# Mutations in a minibinder against a HEAT repeat protein

The target was a HEAT repeat protein from Catenibacillus scindens.

Target sequence: MSKLDKVQKVVHKGKVHELVKLTQDKEEEIRMAAVSGLGEVGGDDGFNALIALLESEDEEIKIAAVKALAIVNNDHAETHLRYLMEHDSNPKIQEAIRKSLSILSKSSH

Starting binder sequence: NNDDDDDEENRRFIRELRRMRERLARFYREQYLRMRREGASEEEIRDFLRGRASYMGFLRRLLAEARAQ

Here is the predicted structure of the unmutated complex.
Amino acid sequence: MSKLDKVQKVVHKGKVHELVKLTQDKEEEIRMAAVSGLGEVGGDDGFNALIALLESEDEEIKIAAVKALAIVNNDHAETHLRYLMEHDSNPKIQEAIRKSLSILSKSSH
Amino acid sequence: NNDDDDDEENRRFIRELRRMRERLARFYREQYLRMRREGASEEEIRDFLRGRASYMGFLRRLLAEARAQ
């Protein structure tokens, strides 16, 4: 069983704390799958993990968290994304936020 | 030797969680003040504070679990 298969089992079991540790894995593919998996798990814990990851110093993790917040069912996602947009001048982060906010705007309909 | 690397990775993880906690505490403080200044409803404030409580509880549990390792 691959490590990626193990990540998916952790997602299926909803083990958010294990997923957060996996966002620090040495392999990029595992880190990205873990962040995406937090979005799939969702709920308060999935959401809270993702907003914590918005403060990551790793650009790719931050972008992945921004994307995952667009699909998490939590009314506060937009507020956190707008705050990050105001405080992070990185153009890649700015663009990722605009895309996620667009998705969230459409979902309100 | 692998145990030593795992311990160092876990300490680094805990340091990252504490840093993230500090930065998000700033978010909740600044956003609360903005909501009060802009006249947010009592319901909006209550809902926001409920979210803050949820986050603080989550992070407390996550830190406790990491330290137990």
């Amino acid at each position: 069983m691959s490590k990626l298969d193990k990540v998916q089992k952790v997602v299926h079991k909803g083990k958010v704390h294990e997923l957060v540790k996996l966002t620090q894995d040495k392999e990029e593919e595992i880190r990205m799958a873990a962040v995406s998996g937090l979005g799939e798990v969702g709920g308060d814990d999935g959401f809270n993990a993702l907003i914590a990851l918005l403060e990551s110093e790793d650009e790719e993790i931050k972008i992945a968290a921004v994307k995952a917040l667009a699909i998490v069912n939590n009314d506060h996602a937009e507020t956190h994304l707008r705050y990050l947009m105001e405080h992070d001048s990185n153009p890649k982060i700015q663009e990722a936020i605009r895309k996620s906010l667009s998705i969230l705007s459409k979902s309100s309909h | 030797n692998n145990d030593d690397d795992d311990d160092e990775e876990n300490r680094r993880f805990i340091r990252e969680l504490r840093r993230m906690r500090e930065r998000l505490a700033r978010f909740y403080r600044e956003q609360y003040l903005r909501m009060r200044r802009e006249g947010a409803s009592e319901e909006e404030i209550r809902d926001f504070l409920r979210g803050r409580a949820s986050y603080m509880g989550f992070l407390r549990r996550l830190l406790a679990e990491a330290r137990a390792q």

All structures and binding effects described here were computed, not measured, however plausible they seem.

## 1. Phe13His, Met20His and Tyr28Phe

In the binder's first helix, Phe13 lay against target Val20, Lys21 and Gln24, Met20 against target Ala52, Glu55 and Ser56, and Tyr28 against target His80. The three mutations were predicted to diminish binding greatly. His13 only grazed Val20, His20 lost Ser56, and Phe28 made no lasting contact. Polar histidines may have suited these packing sites poorly.

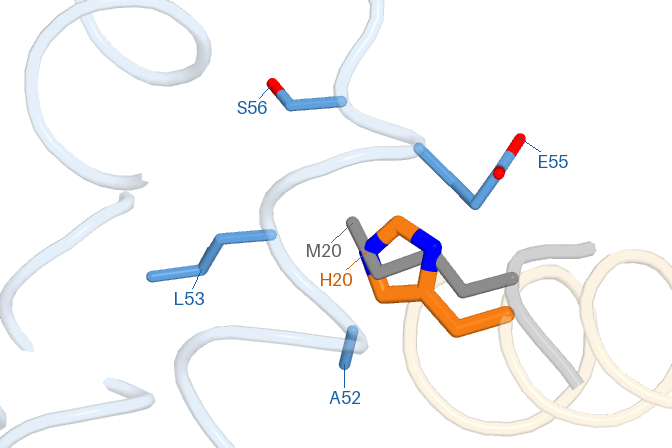
Met20His beside target Ala52, Glu55 and Ser56, with the old side chain gray, the new one orange and target residues blue. Only one of the repeated predictions is pictured each time, with dashes for its possible hydrogen bonds; the discussion ignores those that don't recur across predictions.

## 2. Asn10Val, Phe27Tyr and Phe58Leu

Binder Asn10 brushed target Lys21, and Phe27 rested on target Thr79, His80 and Tyr83. Phe58, in the second helix, covered target Val16, Asp45, Asn48 and Ala49. The result was a large predicted loss. The mutant could not be placed reliably on the target, leaving the cause unresolved.

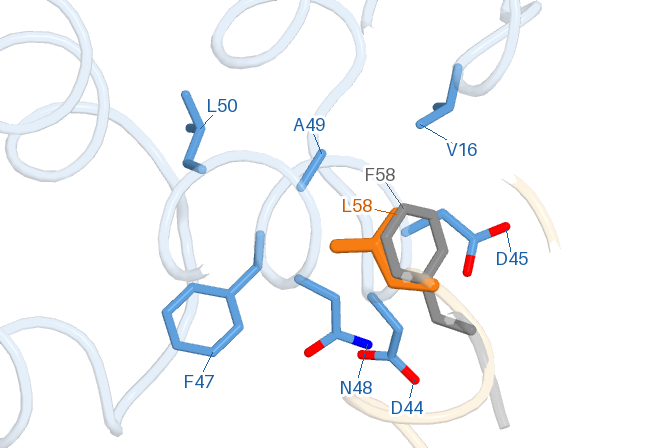
Phe58Leu, overlaid on the earlier design's pose, near target Val16, Asp45, Asn48 and Ala49.

## 3. Arg23Lys and Phe27Ala

One turn from Phe27, binder Arg23 formed a hydrogen bond to the backbone of target Glu55 and a salt bridge to Glu57 in a target loop. By the model, this mutant was far less likely to bind. Lys23 lost both polar interactions, and Ala27 reached only target Tyr83, probably leaving a gap where the ring had been.

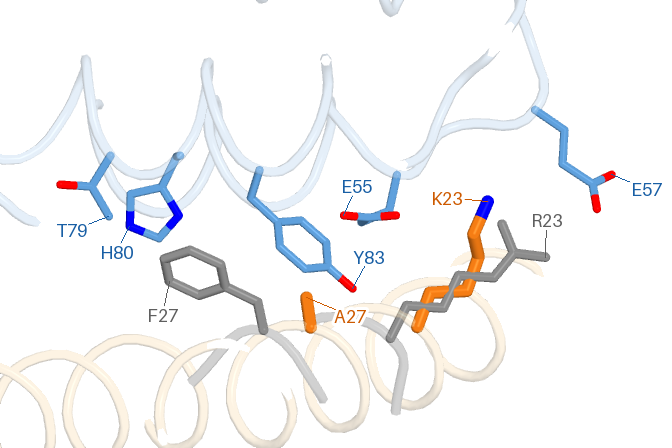
Arg23Lys and Phe27Ala with target Glu55, Glu57, Thr79, His80 and Tyr83.

## 4. Glu65Gln

Near the end of the binder's second helix, Glu65 leaned on target His17 and hydrogen-bonded to it. Predicted binding was essentially unchanged, and the mutation was not kept. Gln65 preserved both interactions, suggesting that the negative charge was dispensable.

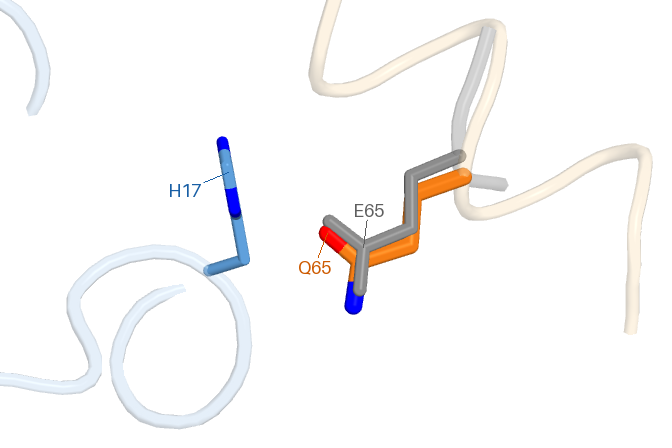
Glu65Gln beside target His17.

## 5. Glu65Gly

This mutation removed the same side chain from its place against target His17. It was predicted to diminish binding. Gly65 hardly reached the histidine, so the lost hydrogen bond and packing were likely causes, although glycine also tends to destabilize helices.

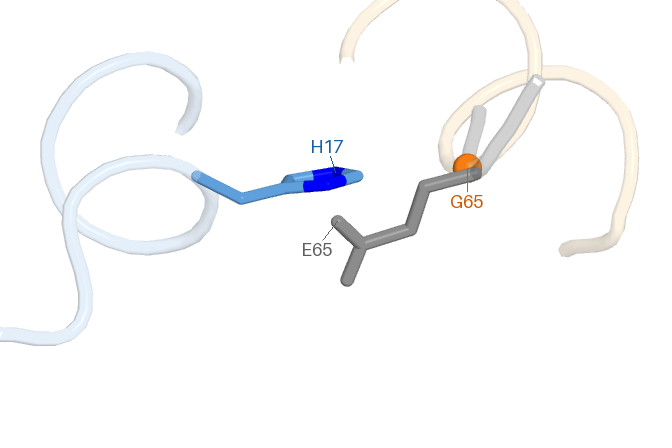
Glu65Gly beside target His17.

## 6. Arg19Tyr, Phe27Ile and Ser54Asn

Binder Arg19 grazed target Glu57, Phe27 sat on target Thr79, His80 and Tyr83, and Ser54 in the second helix hydrogen-bonded to target Asn48. A large predicted loss followed. With no dependable model of the complex, the three effects could not be separated.

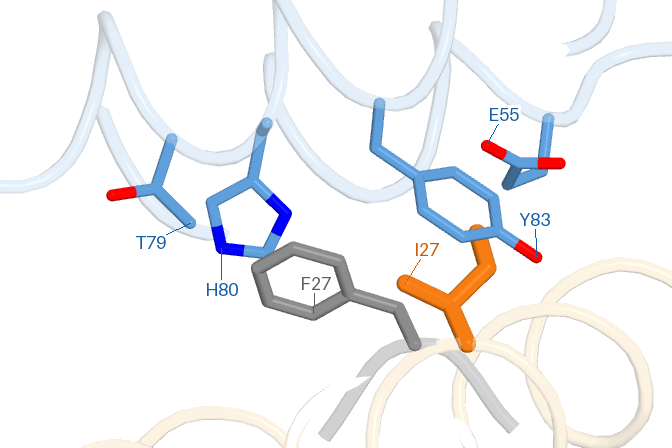
Phe27Ile with target Thr79, His80 and Tyr83.

## 7. Phe27Leu

Here the binder's ring against target Thr79, His80 and Tyr83 was replaced on its own. The mutant was much less likely to bind, by the model, and its position on the target was uncertain. Hydrophobicity alone was apparently insufficient: phenylalanine's flat ring probably fitted the histidine and tyrosine better than a branched chain.

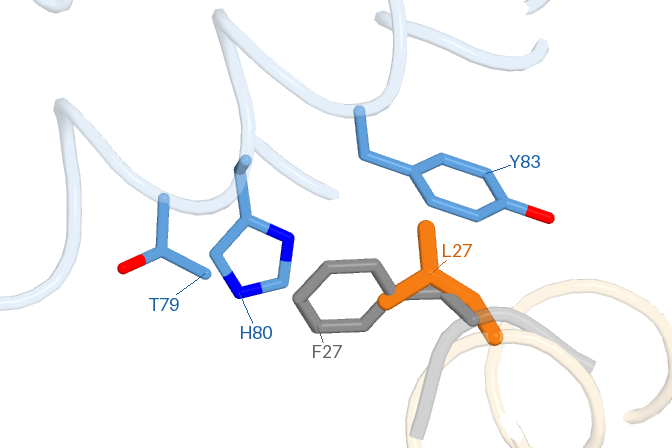
Phe27Leu with target Thr79, His80 and Tyr83.

## 8. Met20Leu, Leu24Ile and Phe58Leu

Binder Met20 and Leu24 shared the target surface around Ile51, Ala52 and Glu55, while Phe58 covered target Val16, Asp45, Asn48 and Ala49. These mutations were predicted to diminish binding sharply, and no reliable binding arrangement emerged. All three residues stayed hydrophobic, so side-chain shape may have mattered.

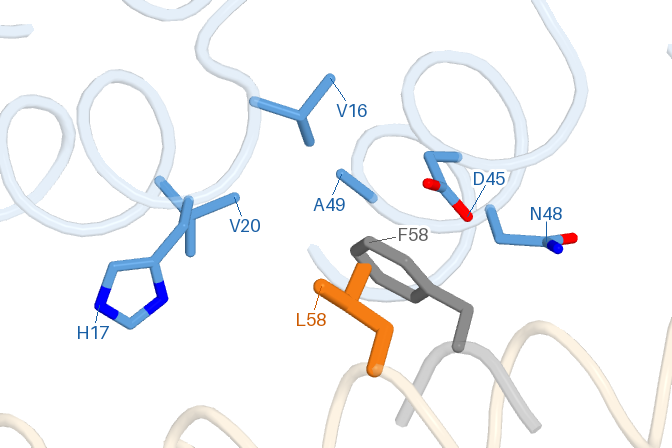
Phe58Leu with target Val16, Asp45, Asn48 and Ala49.

## 9. Asp47Asn

Asp47, in the binder's second helix, hydrogen-bonded to target His76. Replacing it brought a predicted loss. Asn47 was similar in size but made only marginal contact, perhaps because a charged carboxylate held the histidine better than a neutral amide.

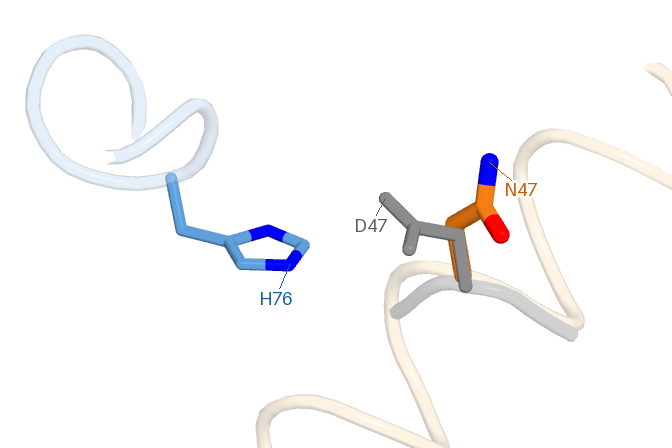
Asp47Asn beside target His76.

## 10. Leu62Asn and Glu65Asn

Binder Leu62 lay against target His17 and Val20, next to the hydrogen bond from Glu65 to His17. The model made this mutant far less likely to bind. Asn62 hydrogen-bonded to His17 but lost Val20, while Asn65 touched His17 without bonding. Binder Glu9 also came near the like-charged target Asp25. The new hydrogen bond probably could not replace the hydrophobic cover on Val20.

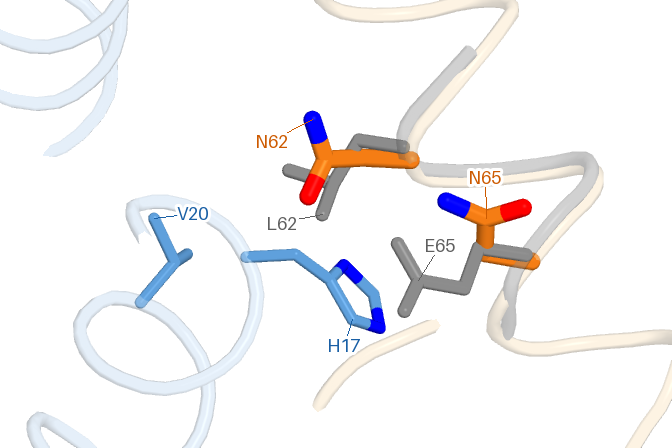
Leu62Asn and Glu65Asn with target His17 and Val20.

## 11. Leu24Phe and Gln31Arg

Along the binder's first helix, Leu24 contacted target Ile51 and Glu55, and Gln31 contacted target Thr79. The predicted loss was large. Arg31 still reached Thr79, but Phe24 found no stable contact. Binder Arg23 and Glu30 also lost their links to target Glu57 and Tyr83, respectively, suggesting that added bulk disturbed the helix's fit.

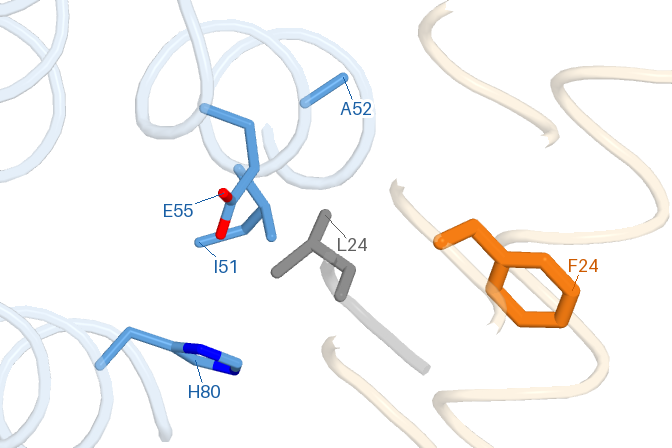
Leu24Phe with target Ile51, Ala52, Glu55 and His80.

## 12. Phe13Tyr and Arg26Gln

Binder Phe13 rested on target Val20, Lys21 and Gln24, whereas Arg26 only brushed target Tyr83. The pair was predicted to boost binding, and the mutant became the best design so far. Both positions retained their contacts. Binder Arg23 moved its salt bridge from target Glu57 to Glu55 and lost its backbone hydrogen bond, while Glu30 gained a hydrogen bond to target His87. Tyrosine's hydroxyl may have suited the partly polar site, but neither mutation was tested alone.

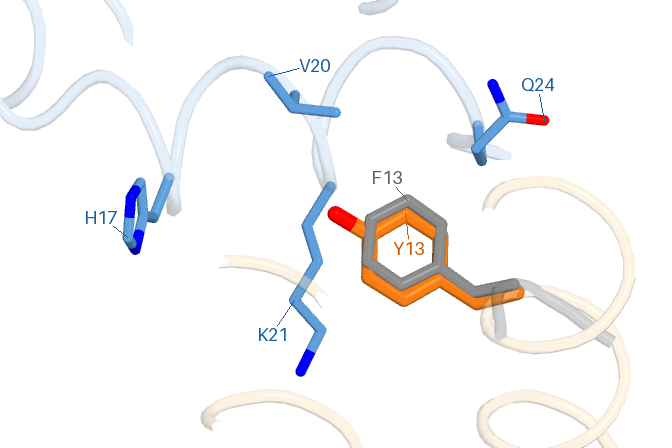
Phe13Tyr with target Val20, Lys21 and Gln24.

## 13. Tyr28Val

In the best design so far, binder Tyr28 lay against target His80. Its replacement gave a predicted gain and was carried forward. Val28 made no persistent target contact, but binder Tyr55 shifted from target Ala52 to His80, Leu59 reached Ala52, and Met20 gained contact with target Glu55. The smaller residue may have let its neighbors repack.

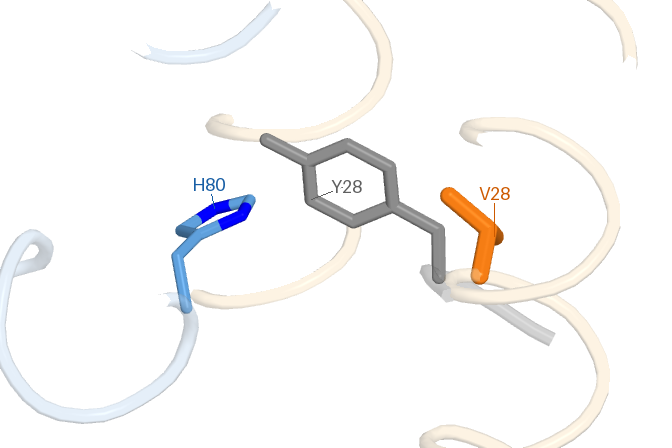
Tyr28Val near target His80.

## 14. Glu16Met, Val28Tyr and Tyr55Leu

Binder Glu16 skimmed target Gln24, Ser56 and Glu57, Val28 lacked a steady partner, and Tyr55 touched target Asn48, Ile51 and His80. By the model, the mutant was more likely to bind, and it became the best design so far.

Met16 took over contact with Gln24 from binder Tyr13 and removed a negative charge near Glu57. Leu55 kept Asn48 and Ile51, while the restored Tyr28 met His80 with both packing and a hydrogen bond. Together with the previous mutant, this suggested that one tyrosine at position 28 or 55 fitted better than two, although Met16 could also have supplied the gain.

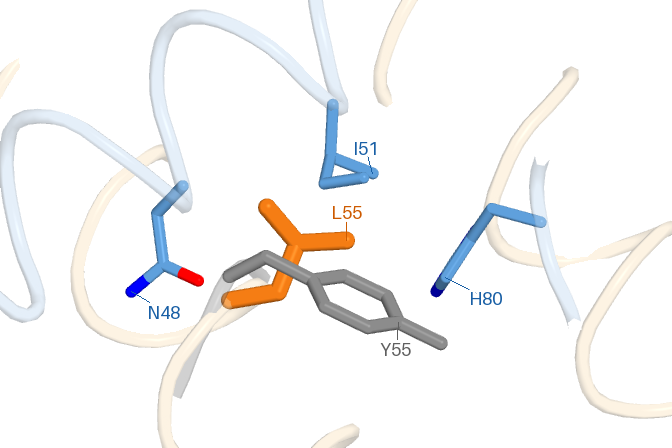
Tyr55Leu with target Asn48, Ile51 and His80.

## 15. Arg61Lys

Arg61, in the binder's second helix, formed a salt bridge with target Asp45. The mutation left predicted binding about level and was not adopted. Lys61 lost the bridge and merely grazed target His17, so this ion pair seemed to contribute little.

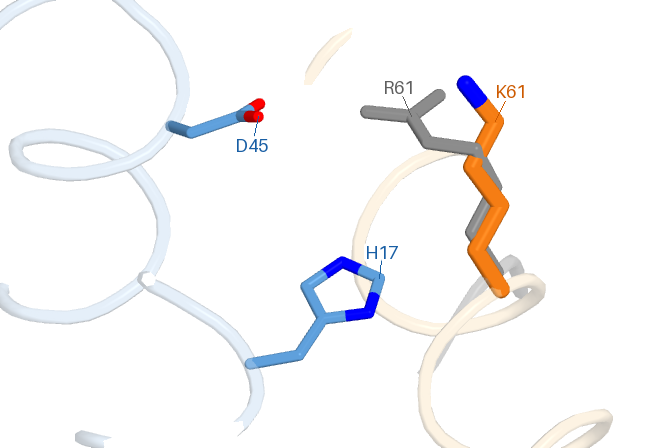
Arg61Lys with target His17 and Asp45.

## 16. Arg34Lys

Late in the binder's first helix, Arg34 formed a salt bridge with target Glu86. No appreciable change in binding was predicted, and arginine was retained. Lys34 made no lasting contact, suggesting that this bridge was also dispensable.

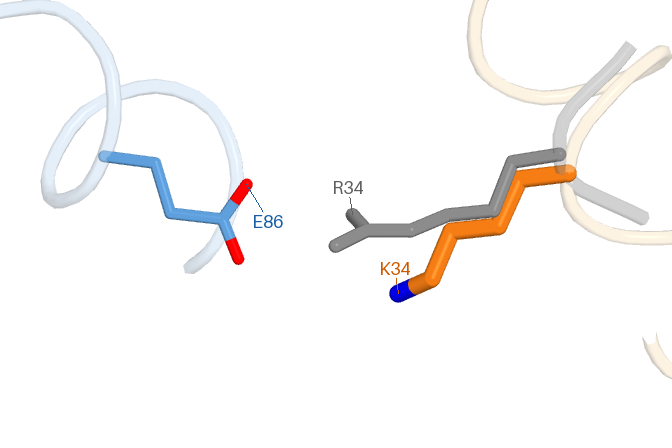
Arg34Lys near target Glu86.

## 17. Tyr28Asp, Glu30Lys and Glu65His

Binder Tyr28, Glu30 and Glu65 packed against and hydrogen-bonded to target His80, Tyr83 and His17, respectively. Mutating all three was predicted to diminish binding greatly. Asp28 and Lys30 disengaged, and His65 kept only its packing. Binder Phe27 also lost target Thr79 and His80, which probably compounded the loss of the three hydrogen bonds.

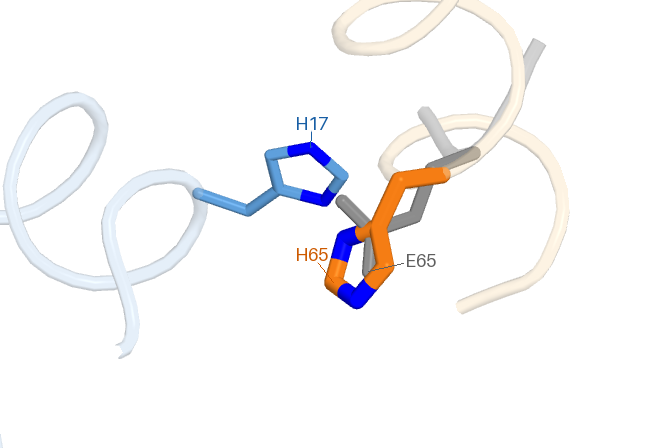
Glu65His beside target His17.

## The final design

Mutant 14 was the best overall, with a large predicted gain over the start and a confidently modelled interface. It carried Phe13Tyr, Glu16Met, Arg26Gln and Tyr55Leu, with position 28 returned to tyrosine.

Final binder sequence: NNDDDDDEENRRYIRMLRRMRERLAQFYREQYLRMRREGASEEEIRDFLRGRASLMGFLRRLLAEARAQ

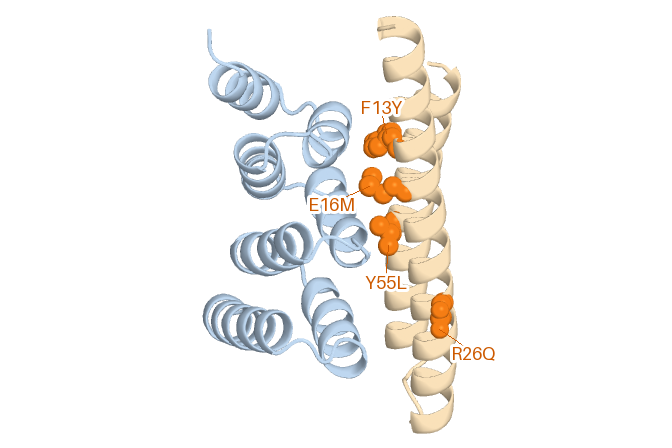
The final complex, with the target pale blue, the binder pale orange and side chains that differ from the start as orange spheres.

## What the predictions favored

The clearest preference was for binder Phe27 against target Thr79, His80 and Tyr83: every mutant replacing it had a large predicted loss, including leucine alone. Binder Tyr13, Met16, Met20, Leu24, Phe58 and Leu62 supplied further packing, though the evidence for them came only from combined mutations. Near target His80, the predictions favored one tyrosine at binder position 28 or 55, with a smaller hydrophobic residue at the other.

Among the binder's polar positions, 65 favored glutamate or glutamine, long enough to hydrogen-bond to target His17. Aspartate was preferred to asparagine at 47, although its bond to target His76 was not among the final contacts. Glu30 and Ser54 hydrogen-bonded to target Tyr83 and Asn48 but were never tested alone. Positions 34 and 61 accepted either arginine or lysine.

The predictions argued against replacing Phe27 or putting glycine at 65. More tentatively, they disfavored histidine at 13 and 20, added bulk at 24, leucine at 58, a short polar residue at 62, and aspartate at 28 combined with lysine at 30.